Biochemist: The target is a VOC domain-containing protein, or possibly one domain of it: MKKVTGIGGVFFKCKDPKAMNEWYQKNLGIDAGQYGASFEWYEDAEGTKKGLTQWATFPDTSKYFDPSDKGFMINYRVENLEVLVGELKAGGVTILDAIETYDYGKFVHILDAEGNKIQLWEPID

The starting nanobody, numbered sequentially along its chain, is: QVQLQESGGGLVQAGGSLRLSCAASGRIFRLDPVGWFRQAPGKEREFVAAIIEAGEITNYADSVKGRFTISRDNAKNTVYLQMNSLKPEDTAVYYCAAMSFFSRSRTYDYWGQGTQVTVSS

A model of the two together, with the target as the first chain:
């Protein structure tokens, strides 16, 4: 069973999210608007199952990345979040919160070996 | 499923204040924008303000900047719109709405029933 199935989000801090979004729009064609950009891709060669990667900038003052002191957070799409979290706990990985369920999936946050915050997402498409 | 319910509307004289509340019955993800829209009779619904909790990000329509403040109380799962220095042109039905961040759609998909705000001169 594959644990991670894709990257669900790339989030990073900057001094001025509006100005940074405009820079990326002008120079790289990333249309972030007010709510970030969305990249579609296919999980299968037949083009029948879509994945999404969300791209967003955050102000330097955001606490969403806490307790990490790094300016980024990666969201990984996973196949079965409860099973994975059970295995991660048994392996001694720091789990920052409880698994939370929303209309579009389940989420939990963990720390990697160097204290980078990671968001794990089991999507409901 | 997320369900939204507005409250706090009413009749107020020009220059007065009101505080609108939007209570959510389901969980709103911290990256999901939650916003306020308004619709006056015979006019199209227009954006007023939005908040994204995770980034502490707020956005306002030009017509309300400096007069309205959007905020969120996570413990109560409630978003507020503090409306100060109200003008007759602020008269409208005010709607709370939420958008799913993890979707292709750039549209607000969850809507409340609305609350009437009437500002008399």
């Amino acid at each position: 069973m594959k644990k991670v199935t894709g990257i669900g989000g790339v989030f990073f801090k900057c001094k001025d999210p509006k100005a940074m979004n405009e820079w990326y729009q002008k120079n790289l064609g990333i249309d972030a608007g007010q709510y970030g950009a969305s990249f579609e891709w296919y999980e299968d060669a037949e083009g029948t199952k879509k994945g999404l990667t969300q791209w967003a900038t955050f102000p330097d003052t955001s606490k969403y990345f806490d307790p990490s002191d790094k300016g980024f957070m990666i969201n990984y799409r996973v196949e079965n979040l409860e099973v994975l979290v059970g295995e991660l706990k048994a392996g001694g990985v720091t789990i920052l919160d409880a698994i939370e369920t929303y209309d579009y999936g389940k989420f939990v946050h963990i720390l990697d070996a160097e204290g980078n915050k990671i968001q794990l997402w089991e999507p409901i498409d | 499923q997320v369900q939204l319910q507005e409250s706090g509307g009413g009749l107020v004289q020009a220059g007065g204040s009101l505080r609108l509340s939007c209570a959510a019955s389901g969980r709103i993800f911290r990256l999901d924008p939650v916003g306020w829209f308004r619709q006056a009779p015979g006019k199209e619904r227009e954006f007023v303000a939005a908040i994204i909790e995770a980034g502490e990000i707020t956005n306002y329509a030009d017509s309300v900047k400096g007069r309205f403040t959007i905020s969120r109380d996570n413990a109560k799962n409630t978003v507020y719109l503090q409306m100060n220095s109200l003008k007759p042109e602020d008269t409208a039905v005010y709607y709370c709405a939420a958008m799913s961040f993890f979707s292709r759609s750039r549209t607000y998909d969850y809507w409340g029933q609305g609350t009437q705000v009437t500002v008399s001169s």

Every structure and binding outcome here is computed rather than measured.

The first candidate changes the binder's phenylalanine 29 to asparagine, in CDR1. Is it a weaker or stronger partner?

Structural biologist: Stronger, the prediction says. Phe29 lies against the target's Tyr102, Tyr104 and Phe107. Asn29 keeps Tyr102, gives up Phe107 and hydrogen-bonds to Tyr104, which may repay the lost ring packing. This candidate becomes the template, the design that subsequent mutations build on.

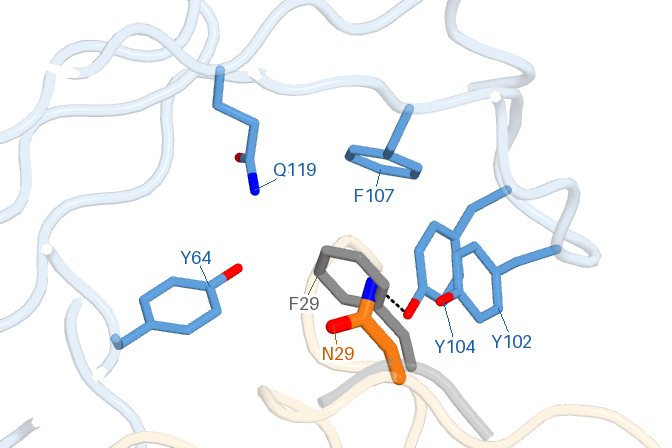
Phenylalanine 29 to asparagine, with the old side chain gray, the new one orange, and target residues including Tyr102, Tyr104 and Phe107 blue. In every panel, a dashed line is a polar contact in that particular model; the text goes by what most predictions agree on, which may be fewer bonds.

Biochemist: Changing leucine 31 to methionine in CDR1 leaves binding about equal. True or false?

Structural biologist: True, as modelled. Leu31 rests on the target's Phe58 and Tyr64. Methionine, similarly hydrophobic but more flexible, keeps both and also reaches Phe11, without evident benefit. The template keeps leucine.

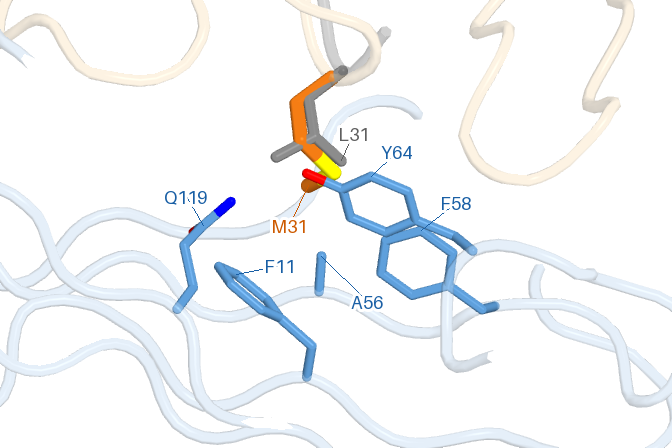
Leucine 31 to methionine, with target Phe11, Phe58 and Tyr64.

Biochemist: After changing aspartate 32 to asparagine, also in CDR1, how well does the nanobody bind?

Structural biologist: Far less well, by prediction. Asp32 touches and hydrogen-bonds to the target's Tyr104, whereas the candidate cannot be placed reliably on the target. Asparagine is nearly the same shape but neutral, so the charge may matter, though there are no contacts to confirm that. Aspartate stays.

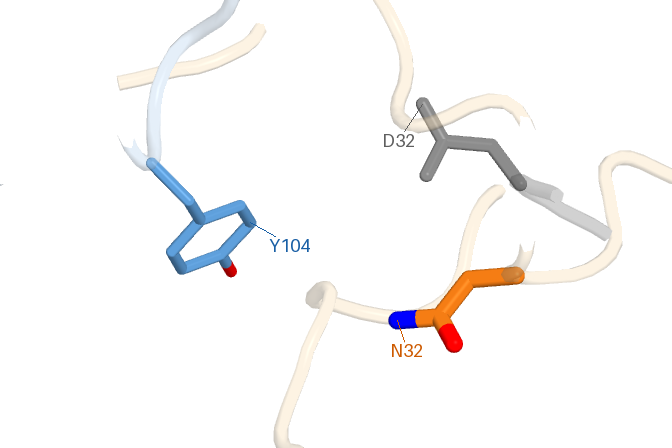
Aspartate 32 to asparagine, with target Tyr104.

Biochemist: Will changing proline 33 to tryptophan in CDR1 let the binder engage more strongly?

Structural biologist: No, it is expected to bind far less strongly. Both residues touch the target's Tyr35, but elsewhere the binder's Arg27 loses its salt bridge to target Glu100, and its Arg104 stops packing against target Glu40. Replacing a compact, rigid proline with a bulky ring may shift the whole binder. Proline stays.

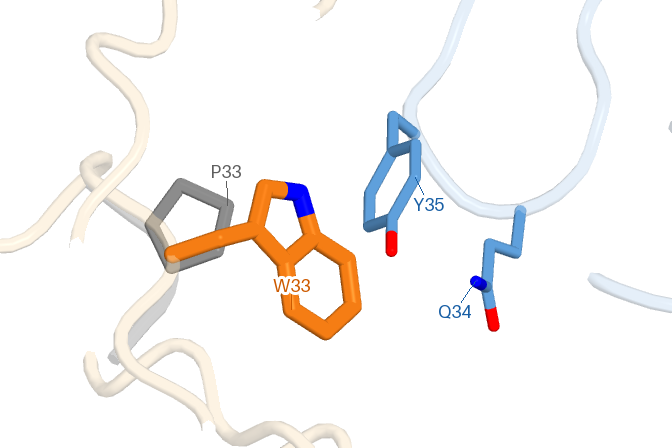
Proline 33 to tryptophan, with target Gln34 and Tyr35.

Biochemist: Should changing leucine 31 to phenylalanine keep, gain or lose binding?

Structural biologist: It is predicted to lose binding. The ring retains the target's Phe58 and reaches Phe11 and Met73, but lets go of Tyr64, which leucine and methionine both hold. The new neighbors apparently do not compensate, and the template is unchanged.

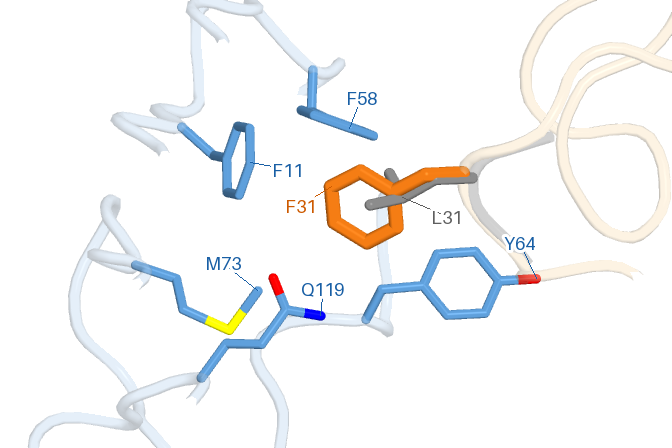
Leucine 31 to phenylalanine, with target Phe11, Phe58, Tyr64 and Met73.

Biochemist: Does changing arginine 27 to glutamine in CDR1 make a weaker or stronger partner?

Structural biologist: Much weaker, the modelling suggests. Arg27 forms a salt bridge with the target's Glu100 and leans on Tyr102. With glutamine, no trustworthy bound arrangement emerges. A neutral amide cannot form that bridge, so I infer that the charge pair helps anchor the loop. Arginine stays.

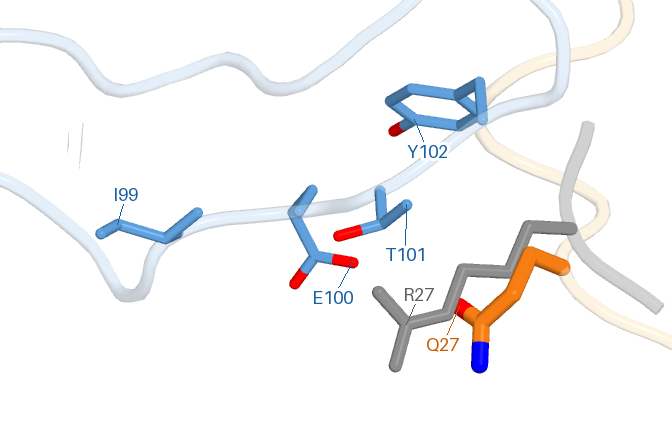
Arginine 27 to glutamine, laid onto the template's pose, with target Glu100 and Tyr102.

Biochemist: Changing aspartate 32 to glutamate leaves binding about equal. True or false?

Structural biologist: False; predicted binding is far worse. Glu32 still touches and hydrogen-bonds to the target's Tyr104. However, the binder's Asn29 loses its bond to that tyrosine and its Phe101 leaves target Ala56, while its Arg106 gains a bond to target Gln54. Those shifts hardly explain so large a drop. Taken with the asparagine result, it suggests that both charge and short reach matter, so aspartate remains.

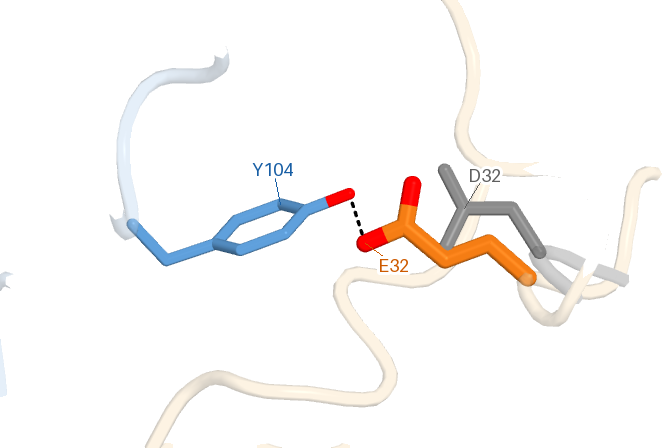
Aspartate 32 to glutamate, with target Tyr104.

Biochemist: After changing glycine 55 to methionine in CDR2, how well does it bind?

Structural biologist: Probably better than before, going by the prediction. Gly55 only grazes the target's Phe58, Pro59 and Ser62, while methionine settles against Phe58. The binder's Glu56 now meets target Pro59 and Thr61, hydrogen-bonding to the latter, although its Ile57 leaves Pro59 and its Asn59 stops packing on target Gln34. Covering an aromatic surface and reseating the loop may both help. This is the new template.

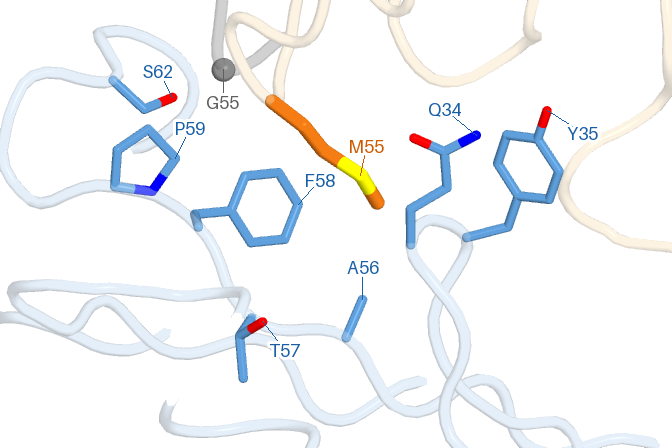
Glycine 55 to methionine, with target Phe58, Pro59 and Ser62.

Biochemist: Will changing phenylalanine 101 to valine in CDR3 strengthen engagement?

Structural biologist: No, the computed binding weakens. Phe101 contacts the target's Phe11, Gln54 and Ala56, and its backbone hydrogen-bonds to Gln54. Valine touches only Tyr35, presumably being too short to fill the same space. The binder's Leu31 picks up target Phe11 and its Arg106 swaps hydrogen-bond partners, apparently without making up the loss. Phenylalanine stays.

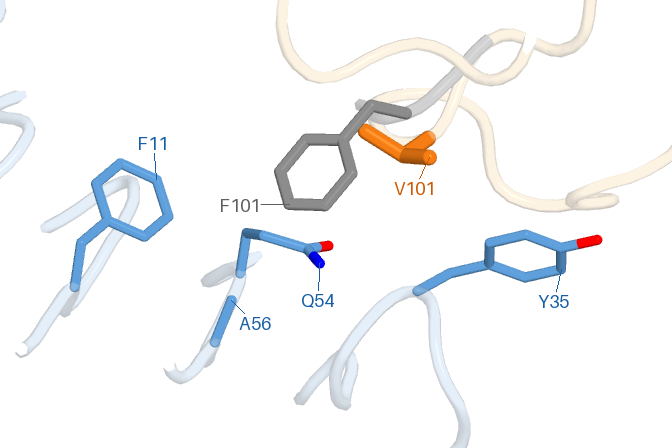
Phenylalanine 101 to valine, with target Phe11, Tyr35, Gln54 and Ala56.

Biochemist: Is changing isoleucine 52 to leucine in CDR2 expected to keep, gain or lose binding?

Structural biologist: It is expected to gain. Either side chain sits against the target's Tyr35, but with leucine the binder's Met55 and Ile57 join in, and its Ser103 backbone hydrogen-bonds to target Gln54. The binder's Arg106 gives up target Tyr35 and Ser38. Moving the side chain's branch point may let a hydrophobic cluster close around the tyrosine. This becomes the template.

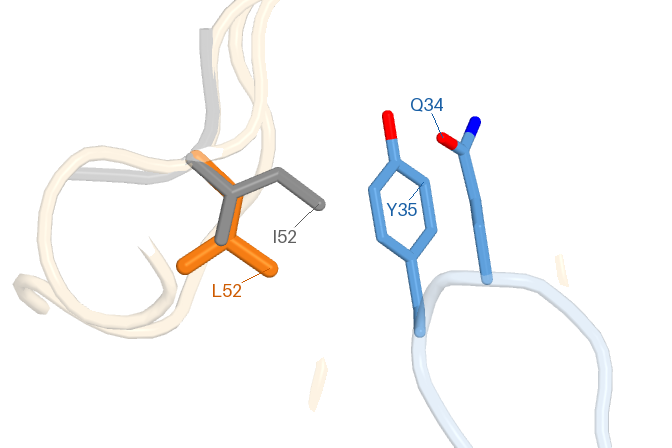
Isoleucine 52 to leucine, with target Gln34 and Tyr35.

Biochemist: Does changing leucine 31 to glycine give a weaker or stronger partner?

Structural biologist: Far weaker, as computed. Leucine's contacts with the target's Phe58 and Tyr64 vanish, and glycine makes no lasting replacement. The binder's Arg30 also leaves Tyr64, and its Ser103 loses the bond to target Gln54. Scattered new contacts appear, but an empty space and a looser loop probably outweigh them. Leucine stays.

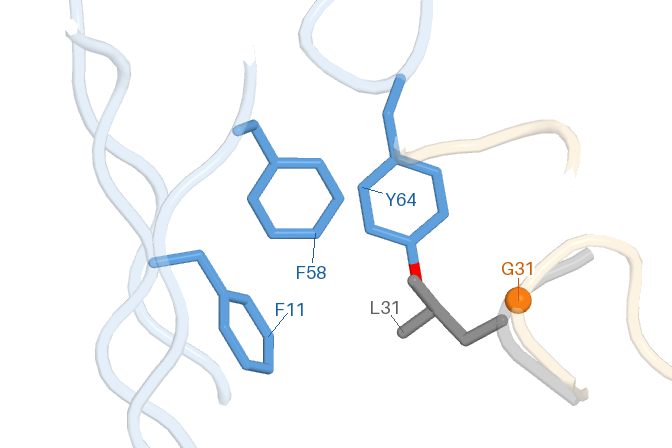
Leucine 31 to glycine, with target Phe11, Phe58 and Tyr64.

Biochemist: Changing methionine 55 to lysine leaves binding about equal. True or false?

Structural biologist: False; the model has it binding worse. Lysine keeps methionine's packing against the target's Tyr35 and Phe58, and adds hydrogen bonds to the backbone of target Gln34 and Thr57. The binder's Ser103 and Arg106 gain contacts too, so the contacts alone do not explain the decline. Perhaps partly burying a charge costs more than those bonds return. Methionine stays.

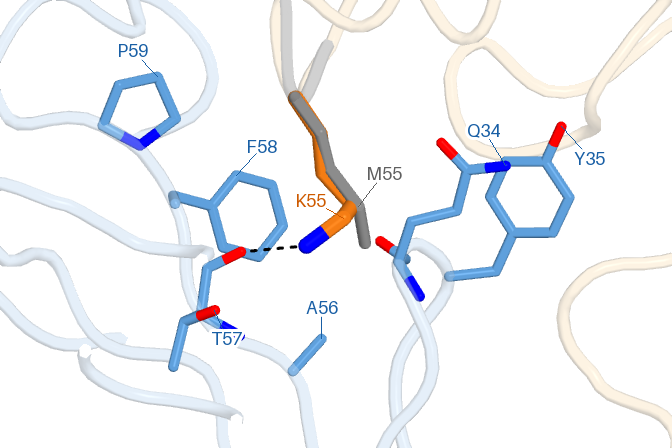
Methionine 55 to lysine, with target Gln34, Tyr35, Thr57 and Phe58.

Biochemist: After changing phenylalanine 102 to leucine in CDR3, how does binding look?

Structural biologist: Weaker than before, in the prediction. The binder's Phe102 nestles among the target's Phe11, Gln54, Tyr104, Phe107 and Trp121. Leucine keeps all but Phe11, and the backbones of the binder's Phe101 and Ser103 stop hydrogen-bonding to Gln54. The ring may both fill this aromatic pocket and position the loop. The template stands.

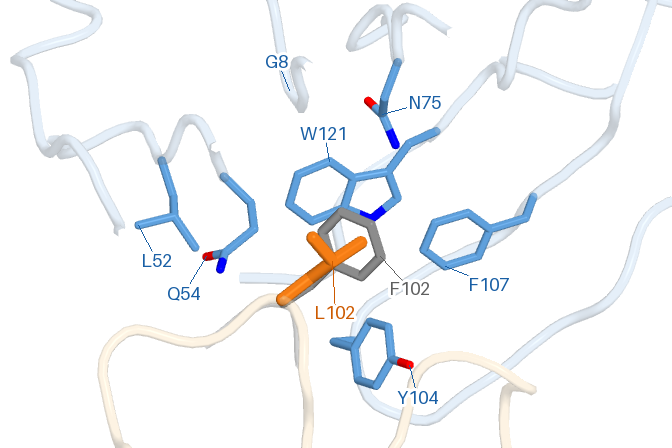
Phenylalanine 102 to leucine, with target Gln54, Tyr104, Phe107 and Trp121.

Biochemist: Will changing phenylalanine 102 to valine make the binder hold more strongly?

Structural biologist: No, less strongly, by prediction. Valine retains the target's Gln54, Tyr104 and Trp121 but misses both Phe11 and Phe107, and the same backbone bonds to Gln54 disappear. As with leucine, being hydrophobic seems insufficient without the ring's size and shape. Phenylalanine remains.

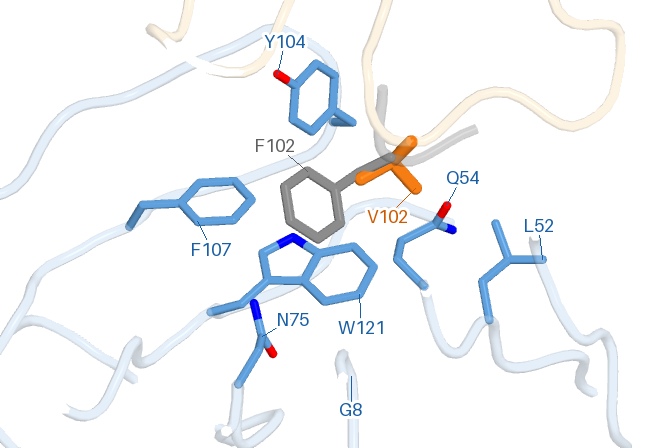
Phenylalanine 102 to valine, with target Gln54, Tyr104, Phe107 and Trp121.

Biochemist: Should changing asparagine 29 to phenylalanine, the starting residue, keep, gain or lose binding?

Structural biologist: It is predicted to keep it. The hydrogen bond to the target's Tyr104 goes, and the ring again lies against Tyr102, Tyr104 and Phe107. Asparagine's earlier advantage may therefore depend on the rest of the binder, whose CDR2 has since changed, or be less secure than it looked. The template keeps asparagine.

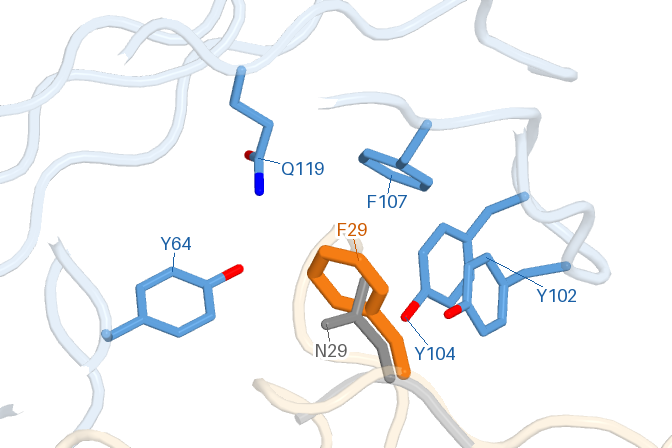
Asparagine 29 to phenylalanine, with target Tyr102, Tyr104 and Phe107.

Biochemist: Does changing glutamate 56 to glutamine in CDR2 make a weaker or stronger partner?

Structural biologist: Apparently neither, in the model. Both touch the target's Pro59 and Thr61 and hydrogen-bond to Thr61, while a further bond moves from the backbone of target Ser62 to that of Thr61. These partners are uncharged, which may be why a neutral amide serves equally well. Glutamate stays.

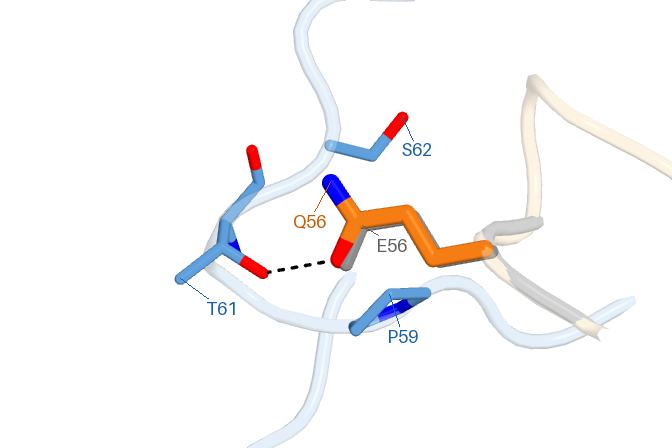
Glutamate 56 to glutamine, with target Pro59, Thr61 and Ser62.

Biochemist: On the present template, changing leucine 31 to phenylalanine leaves binding about equal. True or false?

Structural biologist: False; it is predicted to bind far worse. The ring touches the target's Phe11 and Phe58 but again loses Tyr64, this time without reaching Met73. A new bond from the binder's Arg106 to target Gln54 does not rescue it. The revised CDR2 may leave less room to adjust, though the contacts do not establish that. Leucine stays.

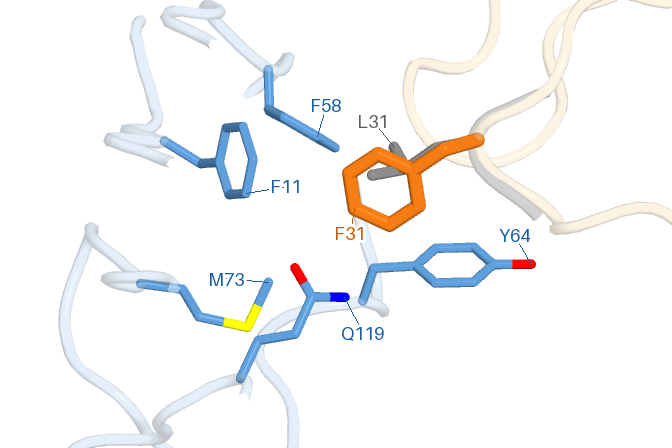
Leucine 31 to phenylalanine, with target Phe11, Phe58, Tyr64 and Met73.

Biochemist: Which design comes out best overall?

Structural biologist: The template carrying phenylalanine 29 to asparagine, isoleucine 52 to leucine and glycine 55 to methionine. Its interface is confidently modelled, and it is predicted to bind far better than the starting nanobody: QVQLQESGGGLVQAGGSLRLSCAASGRINRLDPVGWFRQAPGKEREFVAAILEAMEITNYADSVKGRFTISRDNAKNTVYLQMNSLKPEDTAVYYCAAMSFFSRSRTYDYWGQGTQVTVSS

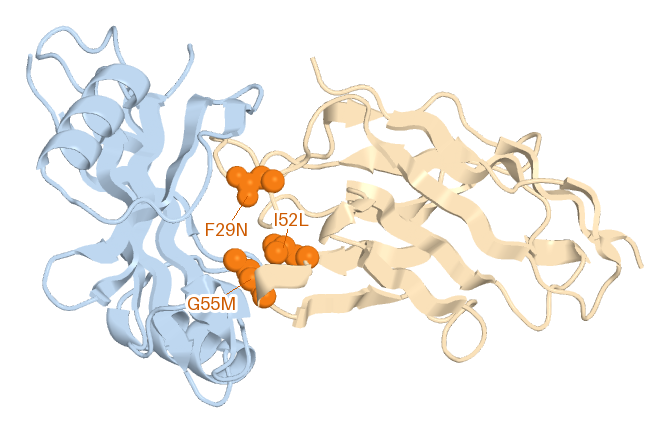
The whole final complex, with the target pale blue, the binder pale orange and the side chains that differ from the start as orange spheres.

Biochemist: What does this target want from a binder?

Structural biologist: The predictions favor closely fitted packing on its aromatic residues, supported by specific polar contacts. In CDR3, they favor phenylalanine at 101 and 102, against the target's Phe11 and the pocket lined by Tyr104, Phe107 and Trp121, with the loop's backbone bonded to target Gln54. In CDR2, they favor Leu52 and Met55 around target Tyr35 and Phe58.

In CDR1, they favor Arg27 paired with target Glu100, Asp32 bonded to target Tyr104, proline at 33, and leucine or methionine at 31, holding target Phe58 and Tyr64. The binder has some freedom at 29, with asparagine or phenylalanine, and at 56, with glutamate or glutamine.

They argue against neutralizing the binder's Arg27 or Asp32, lengthening Asp32, shrinking either CDR3 phenylalanine, or placing glycine or phenylalanine at 31, tryptophan at 33 or lysine at 55. Extra contacts alone do not ensure better predicted binding, especially when established ones are displaced.